# Substitutions in a minibinder against a Microlunatus AAA domain-containing protein

The target is an AAA domain-containing protein from Microlunatus.

Target sequence: MSQTTADLILVTGPSGVGKSTVSQQIHDRLGGDWLLWQADLCQPRHHPIPTSLTPEQGLALEQRMFAANVDAIGAYLSNNWPVVAELTAMTAREADAIRRSATGRVMLVQLDCSPEALAAHLQLRDTPVPMDWAVTFYERWRGVTLPGAIRVDVTDKAPAEVVDRILHCWSGYETGRKPTTSTAGG

Starting binder: MTFEELAKEYEKKLDEDDKVVLARLTGFVMYKNAKNKGGSYNSDNFSDEELKEMFKEAKAKLEKWKKS

Structure prediction before any mutation:
Amino acid sequence: MSQTTADLILVTGPSGVGKSTVSQQIHDRLGGDWLLWQADLCQPRHHPIPTSLTPEQGLALEQRMFAANVDAIGAYLSNNWPVVAELTAMTAREADAIRRSATGRVMLVQLDCSPEALAAHLQLRDTPVPMDWAVTFYERWRGVTLPGAIRVDVTDKAPAEVVDRILHCWSGYETGRKPTTSTAGG
Amino acid sequence: MTFEELAKEYEKKLDEDDKVVLARLTGFVMYKNAKNKGGSYNSDNFSDEELKEMFKEAKAKLEKWKKS
Repeated sequence: MSQTTADLILVTGPSGVGKSTVSQQIHDRLGGDWLLWQADLCQPRHHPIPTSLTPEQGLALEQRMFAANVDAIGAYLSNNWPVVAELTAMTAREADAIRRSATGRVMLVQLDCSPEALAAHLQLRDTPVPMDWAVTFYERWRGVTLPGAIRVDVTDKAPAEVVDRILHCWSGYETGRKPTTSTAGG
Repeated sequence: MTFEELAKEYEKKLDEDDKVVLARLTGFVMYKNAKNKGGSYNSDNFSDEELKEMFKEAKAKLEKWKKS
């Protein structure tokens, strides 16, 4: 019996850590049928930032946007398109929801950098949120351990080096995984 | 006690996901209060006392959120 499954490499981390560059280069390296999903390009934006929302409405909005991204990625996976995706920093519960909806292998990549590097990156951006919030959010997210994720520090590293590390982890633990034709590989 | 000390002490009671949700709520509370100061980033420097008050609001909202 053969089974075709579509795999997911999911890059997550705070704003400013380089998720878009890393996910793009992973996609360029994998080639083939792999698709690229970059959440920042595909989600609604509010201008000005929704200060008219209560904190509860803001949290509900984030939940709706996360659910929409999971559904979109899942639609490609269920149609046998492997995906490299980037999503903003997430909770372990959110990561579990993605794993439960995926049909193939899922590798989560938590990108991390020094607080100083992150703050510097955020100062160069026209961000609608206060700097203290951005740094506070990053410090909280660094404490989250996404089950089964690899953590990759991007501080002072070229994107290609980061991508090399990620792809090494991808192929090193699953070299025996084959589409349907091997009975000797594991 | 500083805002940072209060936050760290409270967070000892939270699992890792609740810490992220708290940070999200704190951000929305802070952003609402930045609008009350004219909405510019130059007005976003909150005193420690202001941060503590906003954290207190975010904490209360987290507890309500966890029950829903």

Every structure and binding outcome described here was computed, not measured.

## T26V

Binder Thr26, in helix 2, only grazed the target's Trp133. Predicted affinity following T26V turned out essentially unchanged, so the starting design remained the incumbent. Valine, similar in size, made the same marginal contact, suggesting that the hydroxyl mattered little.

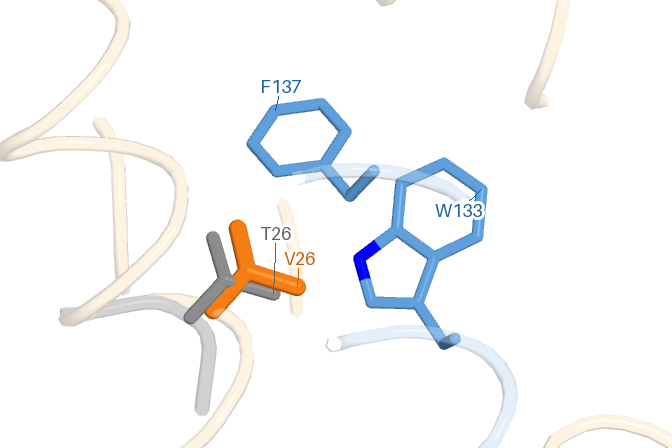
T26V near Trp133 and Phe137, with the old side chain gray, the new one orange and target residues blue. In every panel, a dashed line is a polar contact in that particular model; the description keeps to bonds found in a majority of the models.

## D17N and V20H

In binder helix 2, Asp17 lay against target Thr91 and Ala92 and hydrogen-bonded to the backbone of Ala92 and Arg93. Binder Val20 contacted target Thr91, Trp141 and Val144. The pair's computed effect on binding was unfavorable, and it was dropped. No reliable bound arrangement emerged. Losing the charge or crowding a largely nonpolar patch with histidine could each have been responsible.

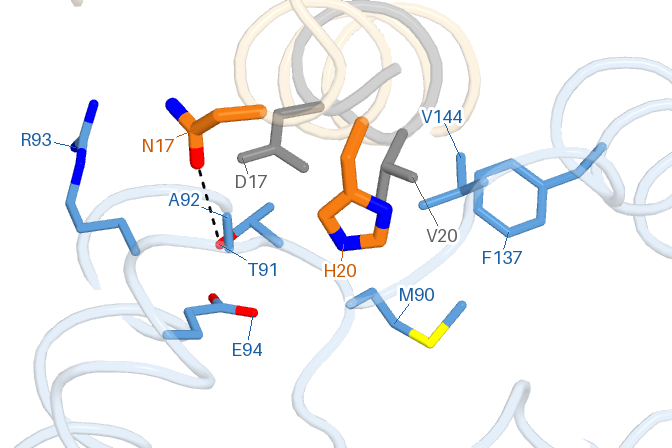
D17N and V20H with target residues including Thr91, Ala92, Arg93 and Val144.

## L22F

Leu22, in binder helix 2, had no consistent contact with the target. The modelled outcome of L22F was a large improvement, and this variant became the incumbent.

Phe22 made no lasting contact either. Elsewhere, binder Phe3 gained packing on target Asp132 and Trp133, and binder Glu4 a hydrogen bond to Thr136, while binder Val20 and Ala23 lost some packing. The larger ring may have adjusted how the binder's helices sat together, bringing helix 1 against the target.

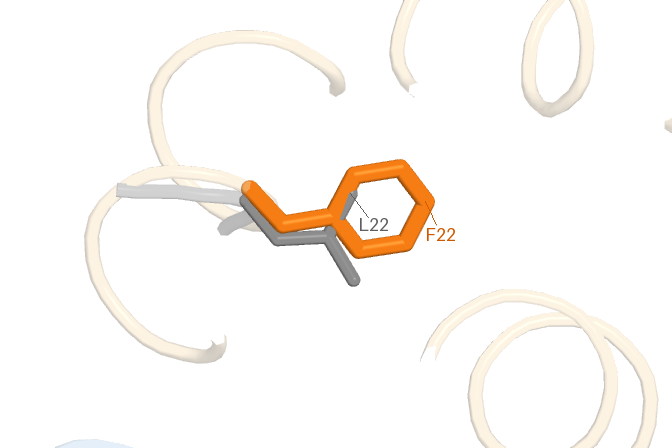
L22F, with no target residue close enough to be drawn.

## D17T

In the new incumbent, binder Asp17 added packing and a salt bridge with target Arg93 to its earlier contacts. The D17T variant was predicted to lose much of its affinity and was discarded. It found no dependable pose, plausibly because neutral, branched threonine could not reproduce the carboxylate's interactions.

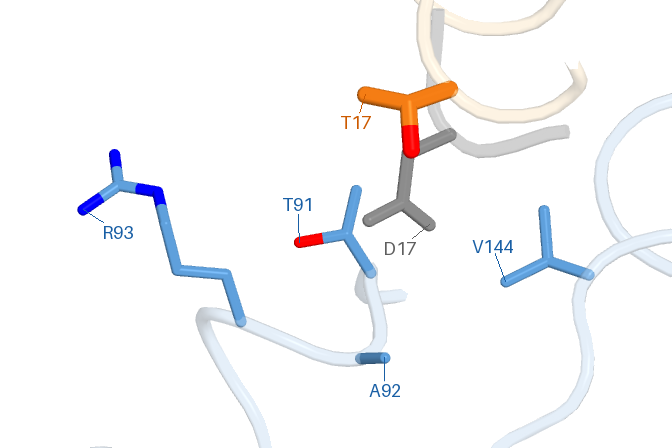
D17T beside target Thr91, Ala92, Arg93 and Val144.

## E11F

Glu11, in binder helix 1, rested against target Arg140 and formed a salt bridge with it. Introducing E11F sharply decreased predicted affinity, so the incumbent stood.

Phenylalanine still touched Arg140 but could not pair with its charge. Salt bridges also vanished from binder Glu4 to Arg140 and from binder Asp15 and Asp18 to Arg93. Extra packing by binder Val20 apparently could not make up for them.

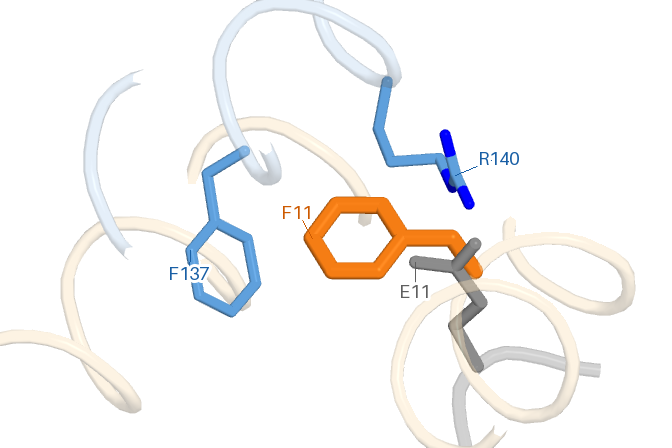
E11F with target Phe137 and Arg140.

## D18V

Asp18, early in binder helix 2, formed a salt bridge with target Arg93. Computed affinity following D18V turned out far lower, and the substitution was rejected. Valine had no stable target contact, and binder Asp15 and Asp17 lost their bridges to Arg93 too. The three aspartates seemed to hold that arginine cooperatively.

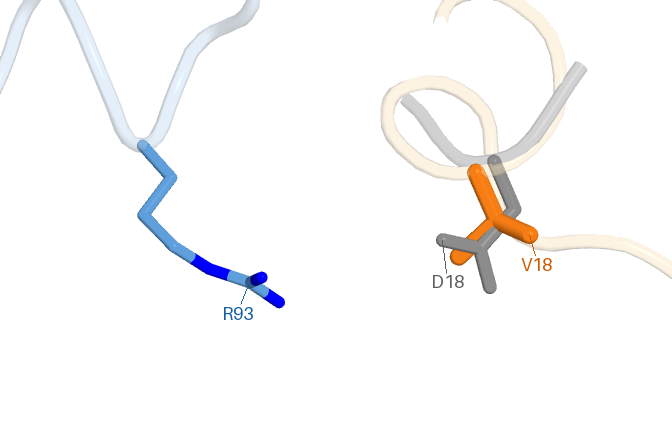
D18V next to target Arg93.

## R24W and N42M

Arg24, in binder helix 2, contacted target Leu59 and Phe137, paired with Glu62 and hydrogen-bonded to the Ala89 backbone. Asn42, in a binder loop, hydrogen-bonded to the backbone of target Met131. The predicted effect on binding was strongly unfavorable, and neither substitution was kept. The variant could not be placed with confidence. Both substitutions removed polar contacts, so the blame could not be divided.

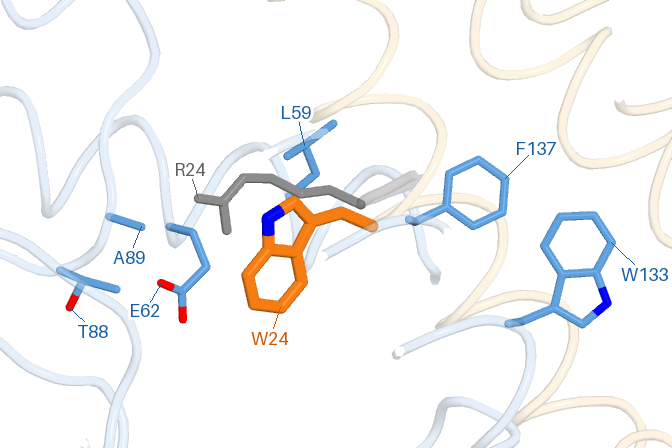
R24W among target residues including Leu59, Glu62, Ala89 and Phe137.

## D17E

This substitution lengthened binder Asp17, which engaged target Thr91, Ala92 and Arg93, while keeping its charge. The modelled outcome was a large loss, so aspartate stayed.

Glutamate packed on Thr91, Ala92 and Val144 and kept the Ala92 backbone hydrogen bond, but lost its hold on Arg93, as did binder Asp15. The extra methylene probably put the carboxylate out of register, so charge alone was not enough.

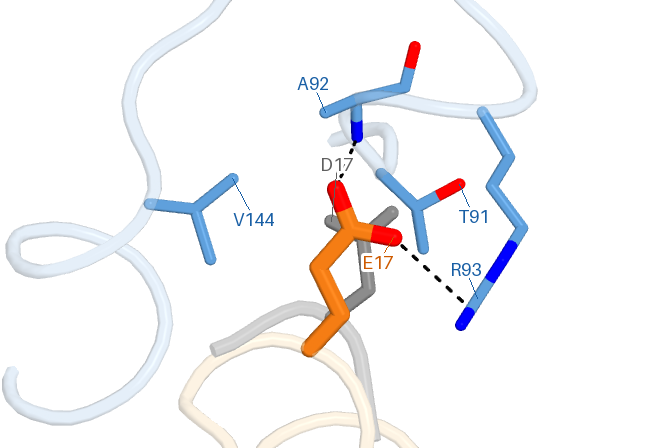
D17E with target Thr91, Ala92, Arg93 and Val144.

## D17F and E57P

Binder Asp17 bonded to the target's Ala92 and Arg93, whereas Glu57, in binder helix 3, only brushed target Pro55. The variant was expected to lose affinity heavily and was set aside. No convincing complex was obtained. Phenylalanine could not accept the backbone hydrogen bonds, and proline may also have disrupted helix 3.

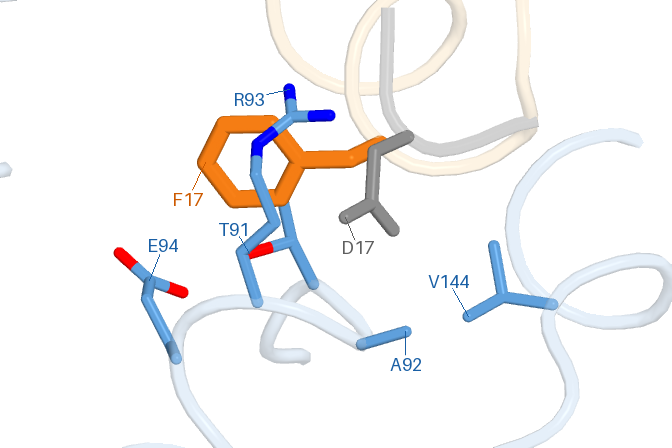
D17F, laid onto the earlier design's pose, near target Thr91, Ala92 and Arg93.

## A23M and K32Y

In binder helix 2, Ala23 touched target Phe137 and hydrogen-bonded through its backbone to Trp133, while Lys32 lay against target Pro55. Introducing both substitutions increased predicted affinity, making this variant the incumbent.

Met23 kept the hydrogen bond and spread across target Trp133, Thr136, Phe137 and Arg140. Tyr32 covered Thr54 as well as Pro55. Binder Arg24 switched its salt bridge from Glu62 to Glu94 and left Phe137, and binder Glu4 lost its bond to Thr136. Fuller packing likely helped, since methionine can mold to aromatic surfaces and tyrosine suits proline rings, but neither was tested alone.

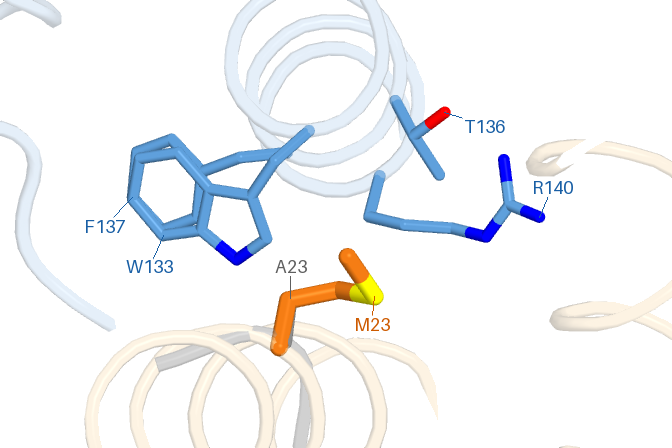
A23M against target Trp133, Thr136, Phe137 and Arg140.

## T26V with Met23 and Tyr32 in place

Binder Thr26 still sat just within reach of target Trp133. Predicted affinity following T26V turned out about the same, and the incumbent was retained. Valine now packed against Trp133, but that contact seemed to add little.

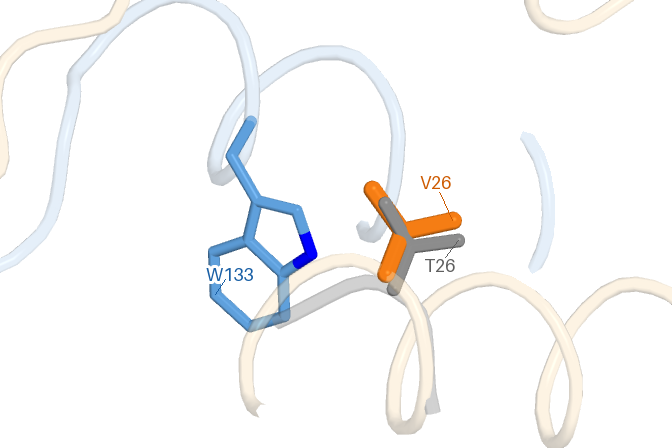
T26V beside target Trp133.

## E11L and V21G

Binder Glu11 leaned on and paired with target Arg140. Val21, in binder helix 2, lightly touched target Leu59, Thr91 and Arg93. The computed effect on binding was strongly unfavorable, and the pair was dropped. No trustworthy pose resulted. Leucine removed the charge, as phenylalanine had, and glycine may additionally have loosened the helix.

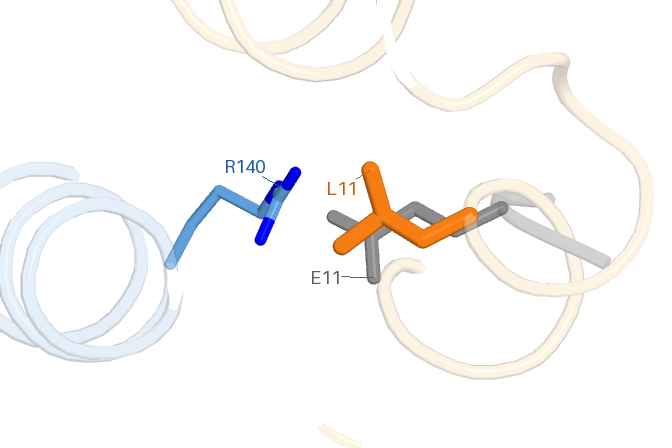
E11L near target Arg140.

## T26V and G39V

Binder Thr26 skimmed target Trp133, and Gly39, in a binder loop, had no persistent target contact. The modelled outcome was an improvement, and both substitutions entered the incumbent.

Val26 scarcely touched Trp133, Val39 made no steady contact, and binder Glu11 stopped packing on Arg140 while keeping its salt bridge. These contacts did not explain the gain. Since T26V alone had been neutral on the same incumbent, G39V or the combination was probably responsible, perhaps by stiffening the loop.

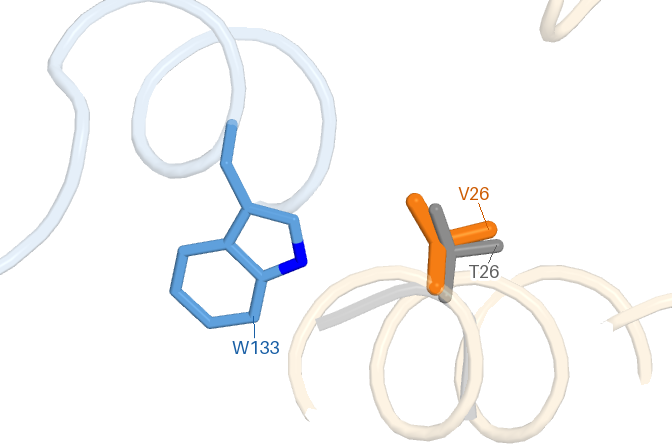
T26V with target Trp133.

## K8A and F28L

Lys8, in binder helix 1, grazed target Arg140. Phe28, in binder helix 2, covered target Pro55, Gly58, Leu59 and Glu62. The variant was predicted to keep roughly the incumbent's affinity and was not adopted.

Ala8 remained marginal, and binder Glu11 regained its packing on Arg140. Leu28 kept all but the Glu62 contact, suggesting that a smaller hydrophobic side chain could serve here.

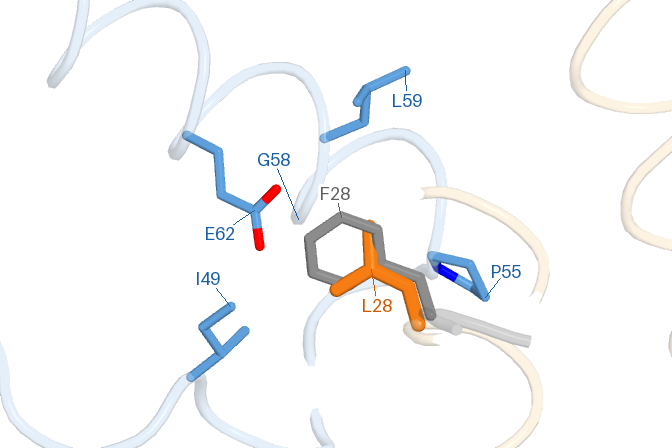
F28L with target Ile49, Pro55, Gly58, Leu59 and Glu62.

## E11I and F28L

Binder Glu11 held its salt bridge to target Arg140, and binder Phe28 lay on the target helix beginning at Pro55. Introducing these substitutions greatly decreased computed affinity, leaving the incumbent in place.

Leu28 packed as before. Ile11 touched Arg140 without pairing with it, and binder Glu4, Lys19 and Val20 all lost contact with that arginine. With F28L tolerated alongside K8A, the lost charge at position 11 was the likelier cause.

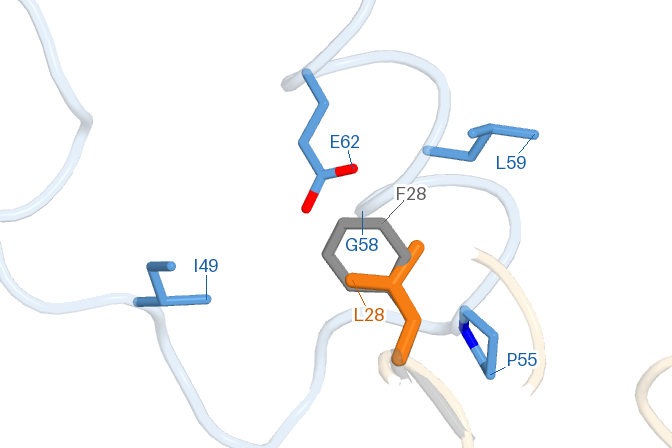
F28L near target Pro55, Gly58, Leu59 and Glu62.

## D17S

Binder Asp17 retained its packing, backbone hydrogen bonds and salt bridge across target Thr91 to Arg93. Predicted affinity following D17S turned out far lower, and the substitution was rejected.

Serine barely reached target Thr91, Ala92 and Val144, and binder Asp15 and Asp18 lost their bridges to Arg93. Binder Arg24 recovered contacts with Glu62 and Phe137, apparently without compensating. Like the other replacements, serine lacked aspartate's combination of short reach and negative charge.

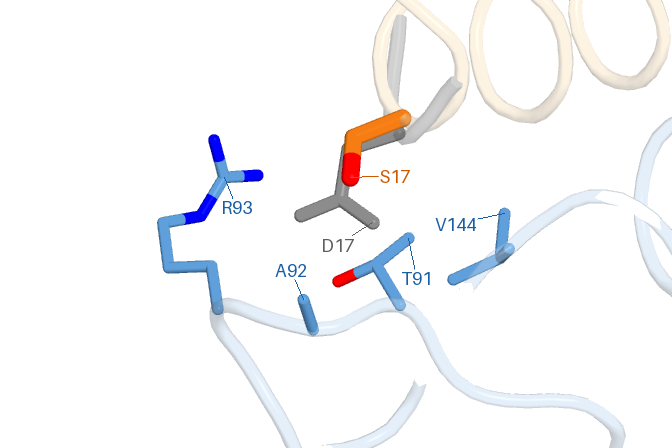
D17S with target Thr91, Ala92, Arg93 and Val144.

## The final design and what the target wants

The best design carried L22F, A23M, T26V, K32Y and G39V. It had a confidently modelled interface and was predicted to bind far better than the start.

Final binder: MTFEELAKEYEKKLDEDDKVVFMRLVGFVMYYNAKNKGVSYNSDNFSDEELKEMFKEAKAKLEKWKKS

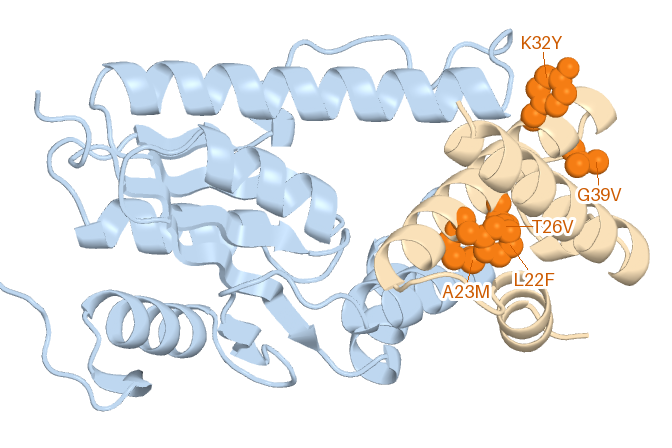
The final complex, with the target pale blue, the binder pale orange and side chains that differ from the start as orange spheres.

The predictions favored acidic side chains around two target arginines: binder Asp15, Asp17 and Asp18 at Arg93, and binder Glu4 and Glu11 at Arg140. Position 17 wanted aspartate specifically, probably because it could also hydrogen-bond to the target backbone.

They also favored broad nonpolar packing. Binder Phe3, Val20, Met23 and Met30 covered the target helix bearing Trp133 and Phe137, while Leu25, Phe28, Val29, Tyr32 and Trp65 covered the Pro55 and Leu59 patch. Between these patches, binder Arg24 supplied a salt bridge and a backbone hydrogen bond. Positions 26 and 28 appeared tolerant of conservative substitutions, and Phe22, possibly joined by Val39, seemed to help indirectly.

The predictions argued against trading the charged anchors for hydrophobic residues or changing the length of the side chain at position 17. Histidine at 20, glycine at 21, tryptophan at 24, methionine at 42 and proline at 57 also warrant caution, although each appeared only alongside another damaging or suspect substitution.